Side-chain replacements in a minibinder for a DUF192 protein

The starting design is an 88-residue helical minibinder that lays its fourth helix across a DUF192 domain-containing protein from Hyphomicrobiaceae. All structures and binding effects here are computed predictions, so experiments might show something different.

Target sequence: MVPFASGHAEGTGTLVLKTHSGDHAYTVEIAEDPGEKARGLMFRRDLPKDHGMIFLYDPPQPTSMWMRNTAIPLDMIFITEQGTVLRIEANTEPFSTDIISSGGETVAVLELNAGEAAKVGLKPGDRVVFPGLGTEKALESEGTGLW

Starting binder: QNGNYFFPIDELQEIVEEYAHNEALKRILRLLIKARKGDVAALEEAKRVIQTIDIEGLSPEDREIFFHLLAEALALMGREEERRRRRR

This is the structural model for those sequences.
């Protein structure tokens, strides 16, 4: 067995998208370990209704995703340090090895079933509520000294 | 800030050298070490080699190693793509 840190006990969390059409809640698997993030949703047959995966990055950095070995078409939502949507790559092509880049610094990527972003009216600038995203990191970056 | 924002490539190097059986994984590691130092051609070659890997054909140990190498590669590709965008 190789000595990598495991995130197997991480489980899931609740994430809320705040859109002009209202609040939309999802149960998300949490990927923090580099191996978990690289694997993502590879080899999955489906993603249940109102479920997703959130990939967490610390520190903020440009991120890249792809659809290699991923049969589930997805919406990829890139999230800023301020907890807002930076960019949405909708309806990704299953099995594609094209690199999908964030287009800026991100602290998280949210993957949902393809079509979810359009269904709820999610737009760049909308707020994503999840523990550890947004104001808390922005305050820390601004040098408030609270933490 | 500099060193704290990269994956622990030194730790990954030790793991790959000790545990990897597939030689392509060792090649990917060497290319990523160069890419981390700014060698763009090494990064592009690492991407090419990664794309040839049959993940399902790897042993469980090599598969775990592959995913960590892939994580490092994707991080470097993201930084390179952003760097190119800013220059254009």
């Amino acid at each position: 067995m190789v000595p990598f840190a495991s995130g197997h006990a991480e489980g899931t969390g609740t994430l809320v998208l705040k859109t002009h059409s209202g609040d939309h809640a999802y149960t998300v698997e949490i990927a923090e370990d580099p191996g978990e993030k690289a694997r993502g949703l590879m080899f999955r047959r489906d993603l249940p209704k109102d479920h997703g995966m959130i990939f967490l990055y610390d520190p903020p950095q440009p991120t890249s995703m792809w659809m290699r070995n991923t049969a589930i078409p997805l919406d990829m939502i890139f999230i800023t340090e301020q907890g807002t949507v930076l960019r949405i790559e909708a309806n990704t092509e299953p099995f594609s090895t094209d690199i999908i880049s964030s287009g800026g610094e991100t602290v998280a990527v949210l993957e949902l079933n393809a079509g979810e972003a359009a269904k709820v009216g999610l737009k760049p600038g909308d707020r994503v509520v999840f523990p550890g995203l947004g104001t808390e990191k922005a305050l820390e970056s601004e040098g408030t000294g609270l933490w | 800030q500099n060193g704290n924002y990269f994956f622990p490539i030194d730790e990954l190097q030790e793991i790959v050298e000790e545990y990897a059986h597939n030689e392509a994984l060792k090649r990917i590691l060497r290319l990523l070490i160069k890419a981390r130092k700014g060698d763009v051609a090494a990064l592009e070659e690492a991407k090419r080699v990664i794309q040839t890997i049959d993940i399902e054909g790897l042993s469980p140990e090599d598969r775990e190693i592959f995913f960590h190498l892939l994580a490092e590669a994707l991080a470097l590709m993201g930084r390179e793509e952003e760097r190119r965008r800013r220059r254009r």

The binder's fourth helix runs from the target's N-terminal loop, over a target helix spanning Pro34 to Arg39, to a target loop around Ser64. The first helix helps hold target Val2, Pro3 and Phe4, while the third helix and the loop after it meet target Phe43, Trp66 and Arg68.

Each step makes a replacement in the reference, meaning the best design so far. Residues belong to the binder unless marked as the target's.

Problem: Ile53, in the loop after the third helix, forms a backbone hydrogen bond with target Arg68. What does Ile53→Leu do?

Solution: The variant is predicted to bind more weakly and is set aside. It has no reliable modelled position on the target. Leucine offers the same backbone groups, so the hydrogen bond alone does not explain the loss.

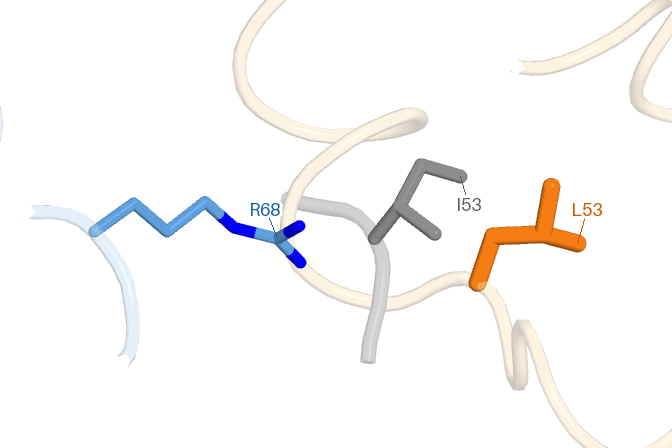
Ile53→Leu beside target Arg68, with the old side chain in gray, the new one in orange and target residues in blue. The close-ups each come from a single predicted structure, whose polar contacts are dashed; the description keeps to bonds found in a majority of the models.

Problem: His68, on the fourth helix, touches target Phe4 and Gly35 and hydrogen-bonds to target Asp33. How does His68→Asp fare?

Solution: The modelled interaction gets weaker, so histidine stays. The new contacts are uncertain, but a negative side chain would plausibly repel target Asp33 and cover less of the nearby aromatic ring.

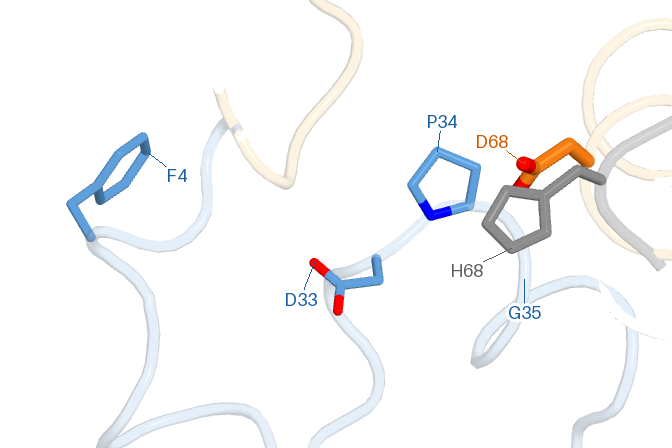
His68→Asp with target Phe4, Asp33, Pro34 and Gly35.

Problem: Loop residue Ile55 rests against target Met42, Phe43 and Arg68. What follows from Ile55→Tyr?

Solution: This replacement is expected to reduce affinity and is not kept. No dependable arrangement of the complex emerges. Tyrosine's long ring and polar tip may fit poorly where a compact hydrocarbon sits.

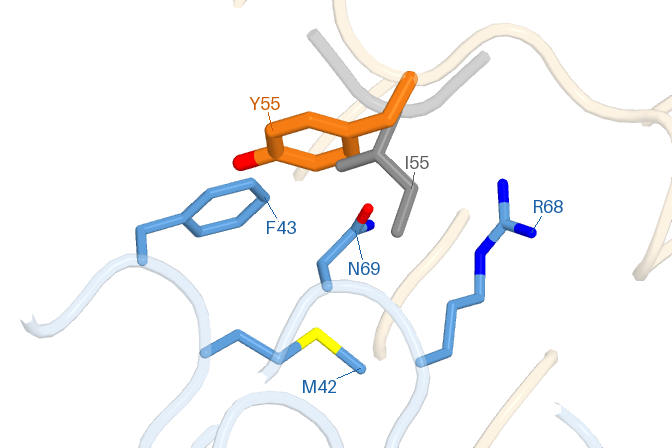
Ile55→Tyr among target Met42, Phe43, Arg68 and Asn69.

Problem: Next along the loop, Glu56 lies against target Phe43. What happens with Glu56→Pro?

Solution: Proline is predicted to destabilize the complex, and the reference stands. Its contacts cannot be assigned with confidence. Because proline restricts the backbone and removes an amide hydrogen, it may disturb the loop's shape.

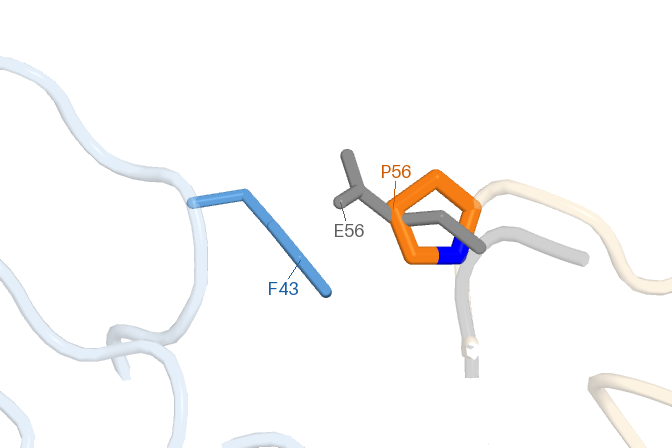
Glu56→Pro next to target Phe43.

Problem: Leu12, on the first helix, contacts target Phe4. How does the design respond to Leu12→Ala?

Solution: It is predicted to bind worse, so leucine remains. The binder's placement becomes uncertain. Alanine is probably too short to help bury the target's aromatic ring.

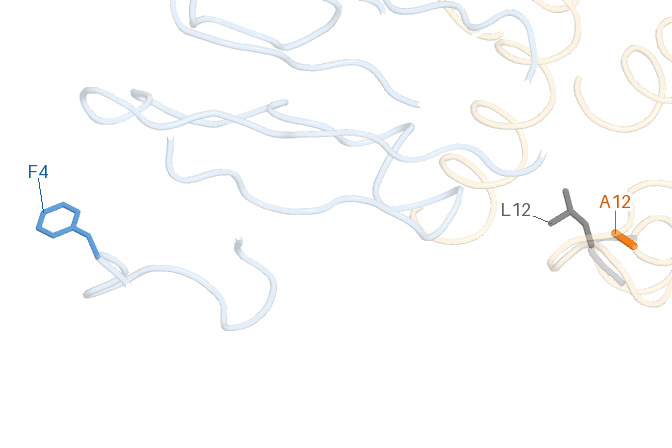
Leu12→Ala with target Phe4.

Problem: Glu81, late in the fourth helix, touches target Ser101. What is the effect of Glu81→Ser?

Solution: The variant is predicted to bind more tightly and becomes the reference. Ser81 hydrogen-bonds to target Ser101, which suggests that a short hydroxyl side chain suits this spacing better than a long charged one. The gain comes even though His68 loses its hydrogen bond to target Asp33 and Arg79 loses contact with target Pro62.

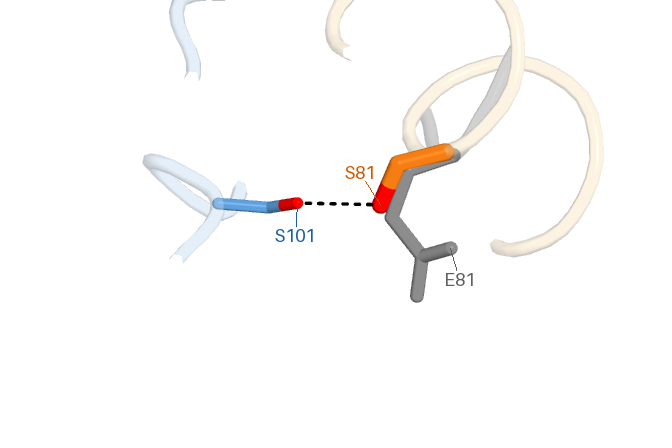
Glu81→Ser beside target Ser101.

Problem: Gln1, in the binder's opening loop, has no lasting contact with the target. What does Gln1→Ser bring?

Solution: The modelled interaction gets much weaker, and glutamine is retained. The variant cannot be placed reliably, and the contacts offer no explanation for so large an effect.

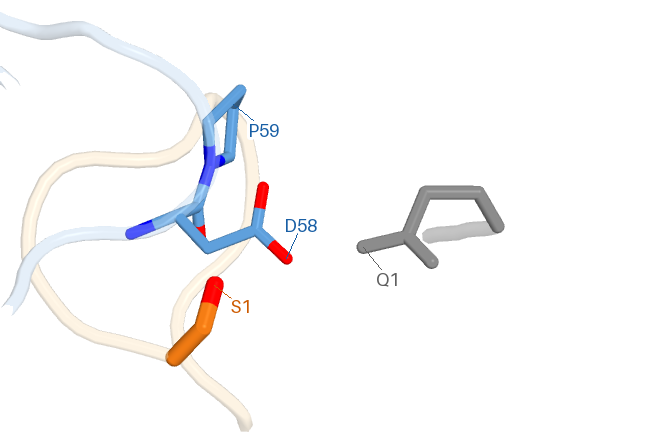
Gln1→Ser overlaid on the reference's pose, with target Asp58 and Pro59.

Problem: In the current reference, Gly78 on the fourth helix only grazes target Pro62, Thr63 and Ser64. How does Gly78→Gln turn out?

Solution: It is predicted to bind far worse and is dropped. No trustworthy bound structure is available, but the helix probably passes too close to this target loop to accommodate a long polar side chain.

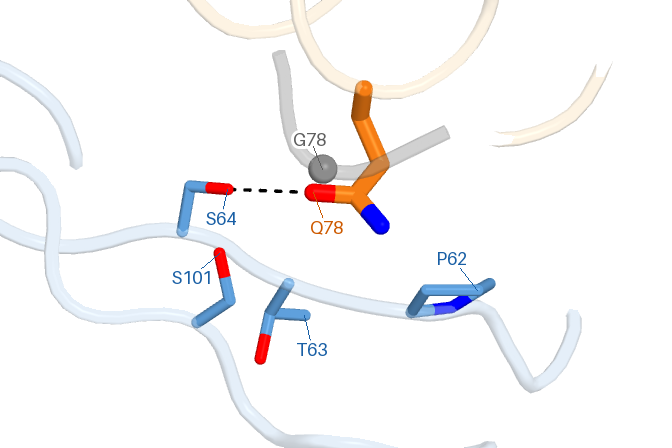
Gly78→Gln with target Pro62, Thr63, Ser64 and Ser101.

Problem: Ile55 now contacts target Phe43 and Arg68 from its loop. What comes of Ile55→Glu?

Solution: Weaker binding is predicted, so isoleucine stays. Glu55 still touches target Phe43, and it forms a salt bridge with target Arg68 and a hydrogen bond with target Asn69. Elsewhere, however, Gln51 parts from target Trp66 and Glu61 from target Met1. The new polar bonds may not repay these losses and the cost of stripping water from a charge. Together with the tyrosine result, this suggests a preference for a compact hydrophobic residue.

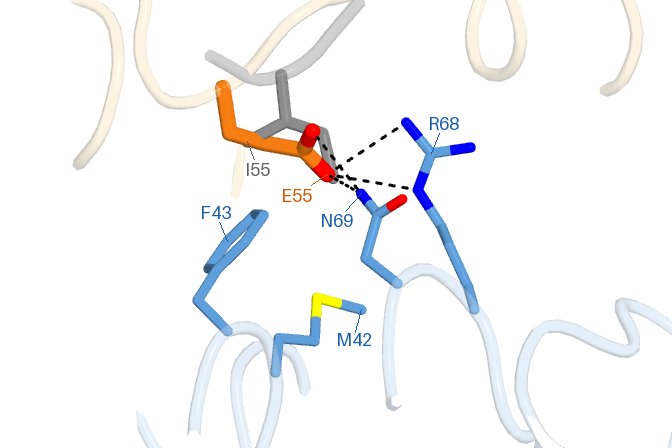
Ile55→Glu among target Met42, Phe43, Arg68 and Asn69.

Problem: Gln51, on the third helix, leans on target Trp66. What does Gln51→Glu change?

Solution: The design is predicted to bind much more tightly, and Glu51 joins Ser81 in the reference. Glutamate keeps the contact with target Trp66 while also touching and hydrogen-bonding to target Thr97. One helical turn away, Lys47 gains a hydrogen bond to the backbone of that same threonine. The carboxylate, similar in shape to the amide but a stronger acceptor, may both secure the threonine and help orient the lysine.

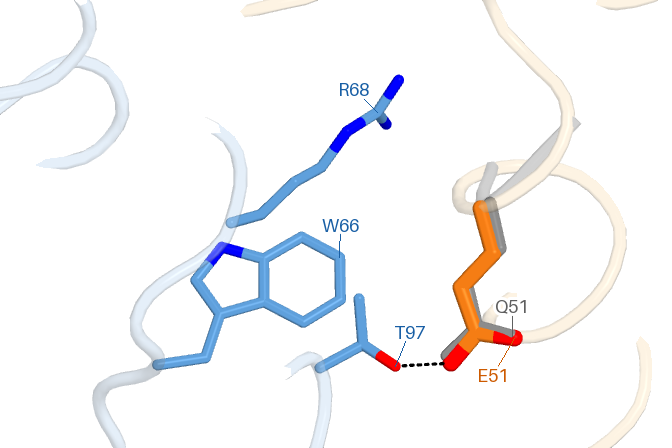
Gln51→Glu with target Trp66, Arg68 and Thr97.

Problem: Gly78 still makes only glancing contact with target Pro62, Thr63 and Ser64. What happens with Gly78→Ala?

Solution: Alanine is predicted to stabilize the complex and is carried forward. It sits against all three target residues. Its methyl group probably fills a gap too small for glutamine, and alanine also favors a helix more than glycine does.

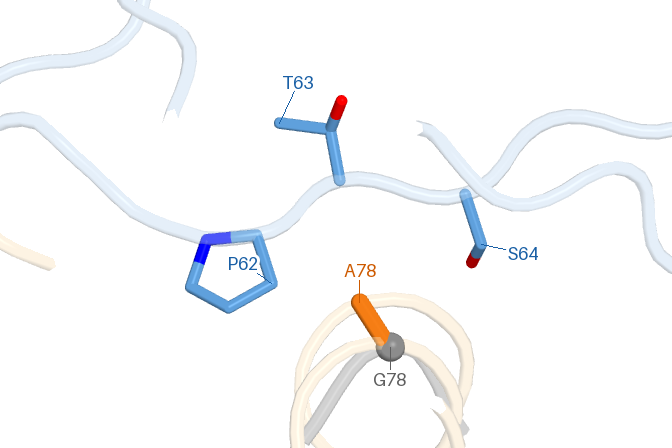
Gly78→Ala beside target Pro62, Thr63 and Ser64.

Problem: Phe6, in the opening loop, makes no consistent target contact. How does Phe6→Val fare?

Solution: Predicted binding is about the same, and the reference keeps phenylalanine. Valine finds no regular partner either, so this side chain seems to contribute little to the interface.

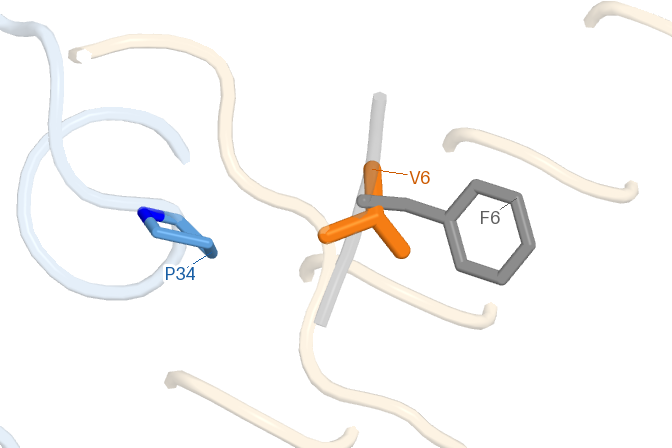
Phe6→Val with target Pro34.

Problem: Ile65, on the fourth helix, meets target Val2 and Phe4. What is the result of Ile65→Asn?

Solution: The replacement is expected to reduce affinity and is discarded. Asn65 holds no lasting contact with the target. In addition, Leu12 loses target Phe4, and Ile15 loses target Pro3 and Phe4. A polar residue here appears to loosen the whole hydrophobic cluster around the target's N-terminus.

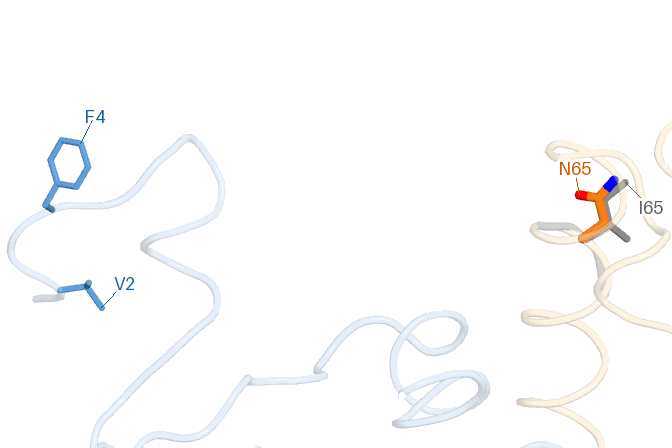
Ile65→Asn with target Val2 and Phe4.

Problem: Leu74, on the fourth helix, has a backbone hydrogen bond with target Ser64 in the reference. What does Leu74→Trp do?

Solution: The variant is predicted to bind much more weakly, so leucine stays. How it would sit is unresolved. A likely cause is that the bulky indole lacks room between the helix and the target.

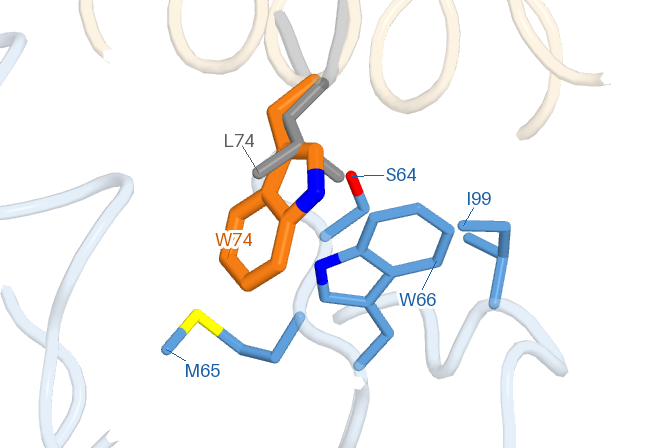
Leu74→Trp overlaid on the reference's pose, with target Ser64, Met65, Trp66 and Ile99.

Problem: Phe67, on the fourth helix, lies across target Gly35, Ala38, Arg39 and Met42. What follows from Phe67→Val?

Solution: The modelled interaction gets far weaker, and the reference is unchanged. No convincing bound arrangement is found. The short valine probably cannot cover the surface that the ring spans, and its branching is less favorable in a helix.

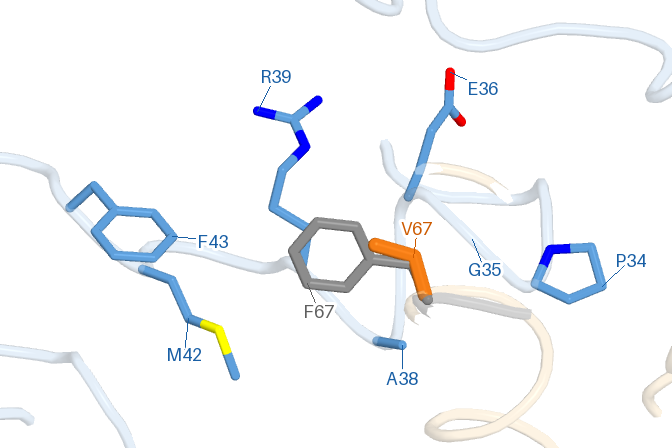
Phe67→Val overlaid on the reference's pose, with target residues including Gly35, Ala38, Arg39 and Met42.

Problem: Ala78 contacts target Pro62, Thr63 and Ser64. How does the design respond to Ala78→Asn?

Solution: Asparagine is predicted to destabilize the complex greatly, so alanine remains. The new contacts are uncertain, but as with glutamine, an amide side chain seems too large or too polar for this gap.

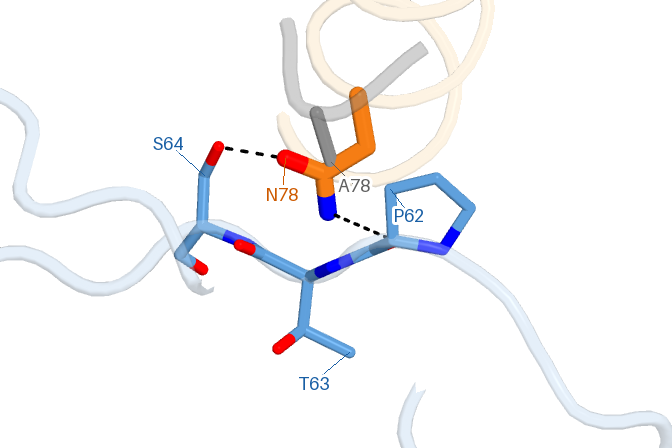
Ala78→Asn beside target Pro62, Thr63 and Ser64.

The best design overall carries Gln51→Glu/Gly78→Ala/Glu81→Ser. It is predicted to bind far better than the starting design, and its interface is modelled with confidence.

Final binder: QNGNYFFPIDELQEIVEEYAHNEALKRILRLLIKARKGDVAALEEAKRVIETIDIEGLSPEDREIFFHLLAEALALMARESERRRRRR

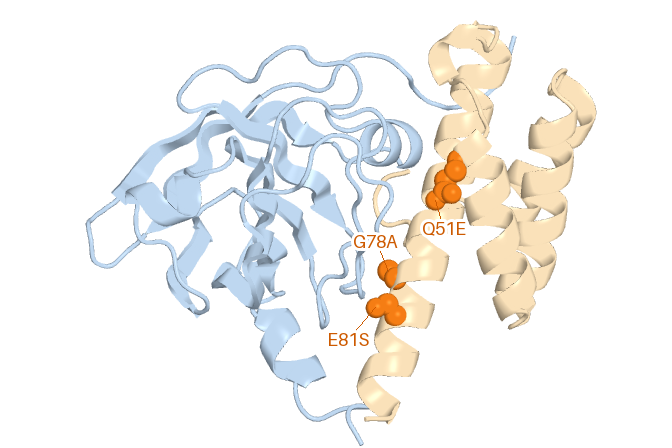
The whole final complex, with the target in pale blue, the binder in pale orange and the side chains that differ from the start as orange spheres.

For this target, the predictions favor a hydrophobic core to the interface. That means a broad ring at Phe67 against the target helix, a compact nonpolar Ile55 beside target Phe43, and Leu12 and Ile65 around target Phe4. They also favor closely matched polar partners, with Glu51 reaching target Thr97 and Ser81 reaching target Ser101. At binder position 78, alanine is preferred over both glycine and the larger amides.

The predictions disfavor shrinking the hydrophobic anchors, making positions 55 or 65 polar, placing tryptophan at 74, or putting aspartate at 68 near target Asp33. They also favor keeping Ile53 and Glu56 in the binder's loop, as well as Gln1, although its contacts do not reveal why.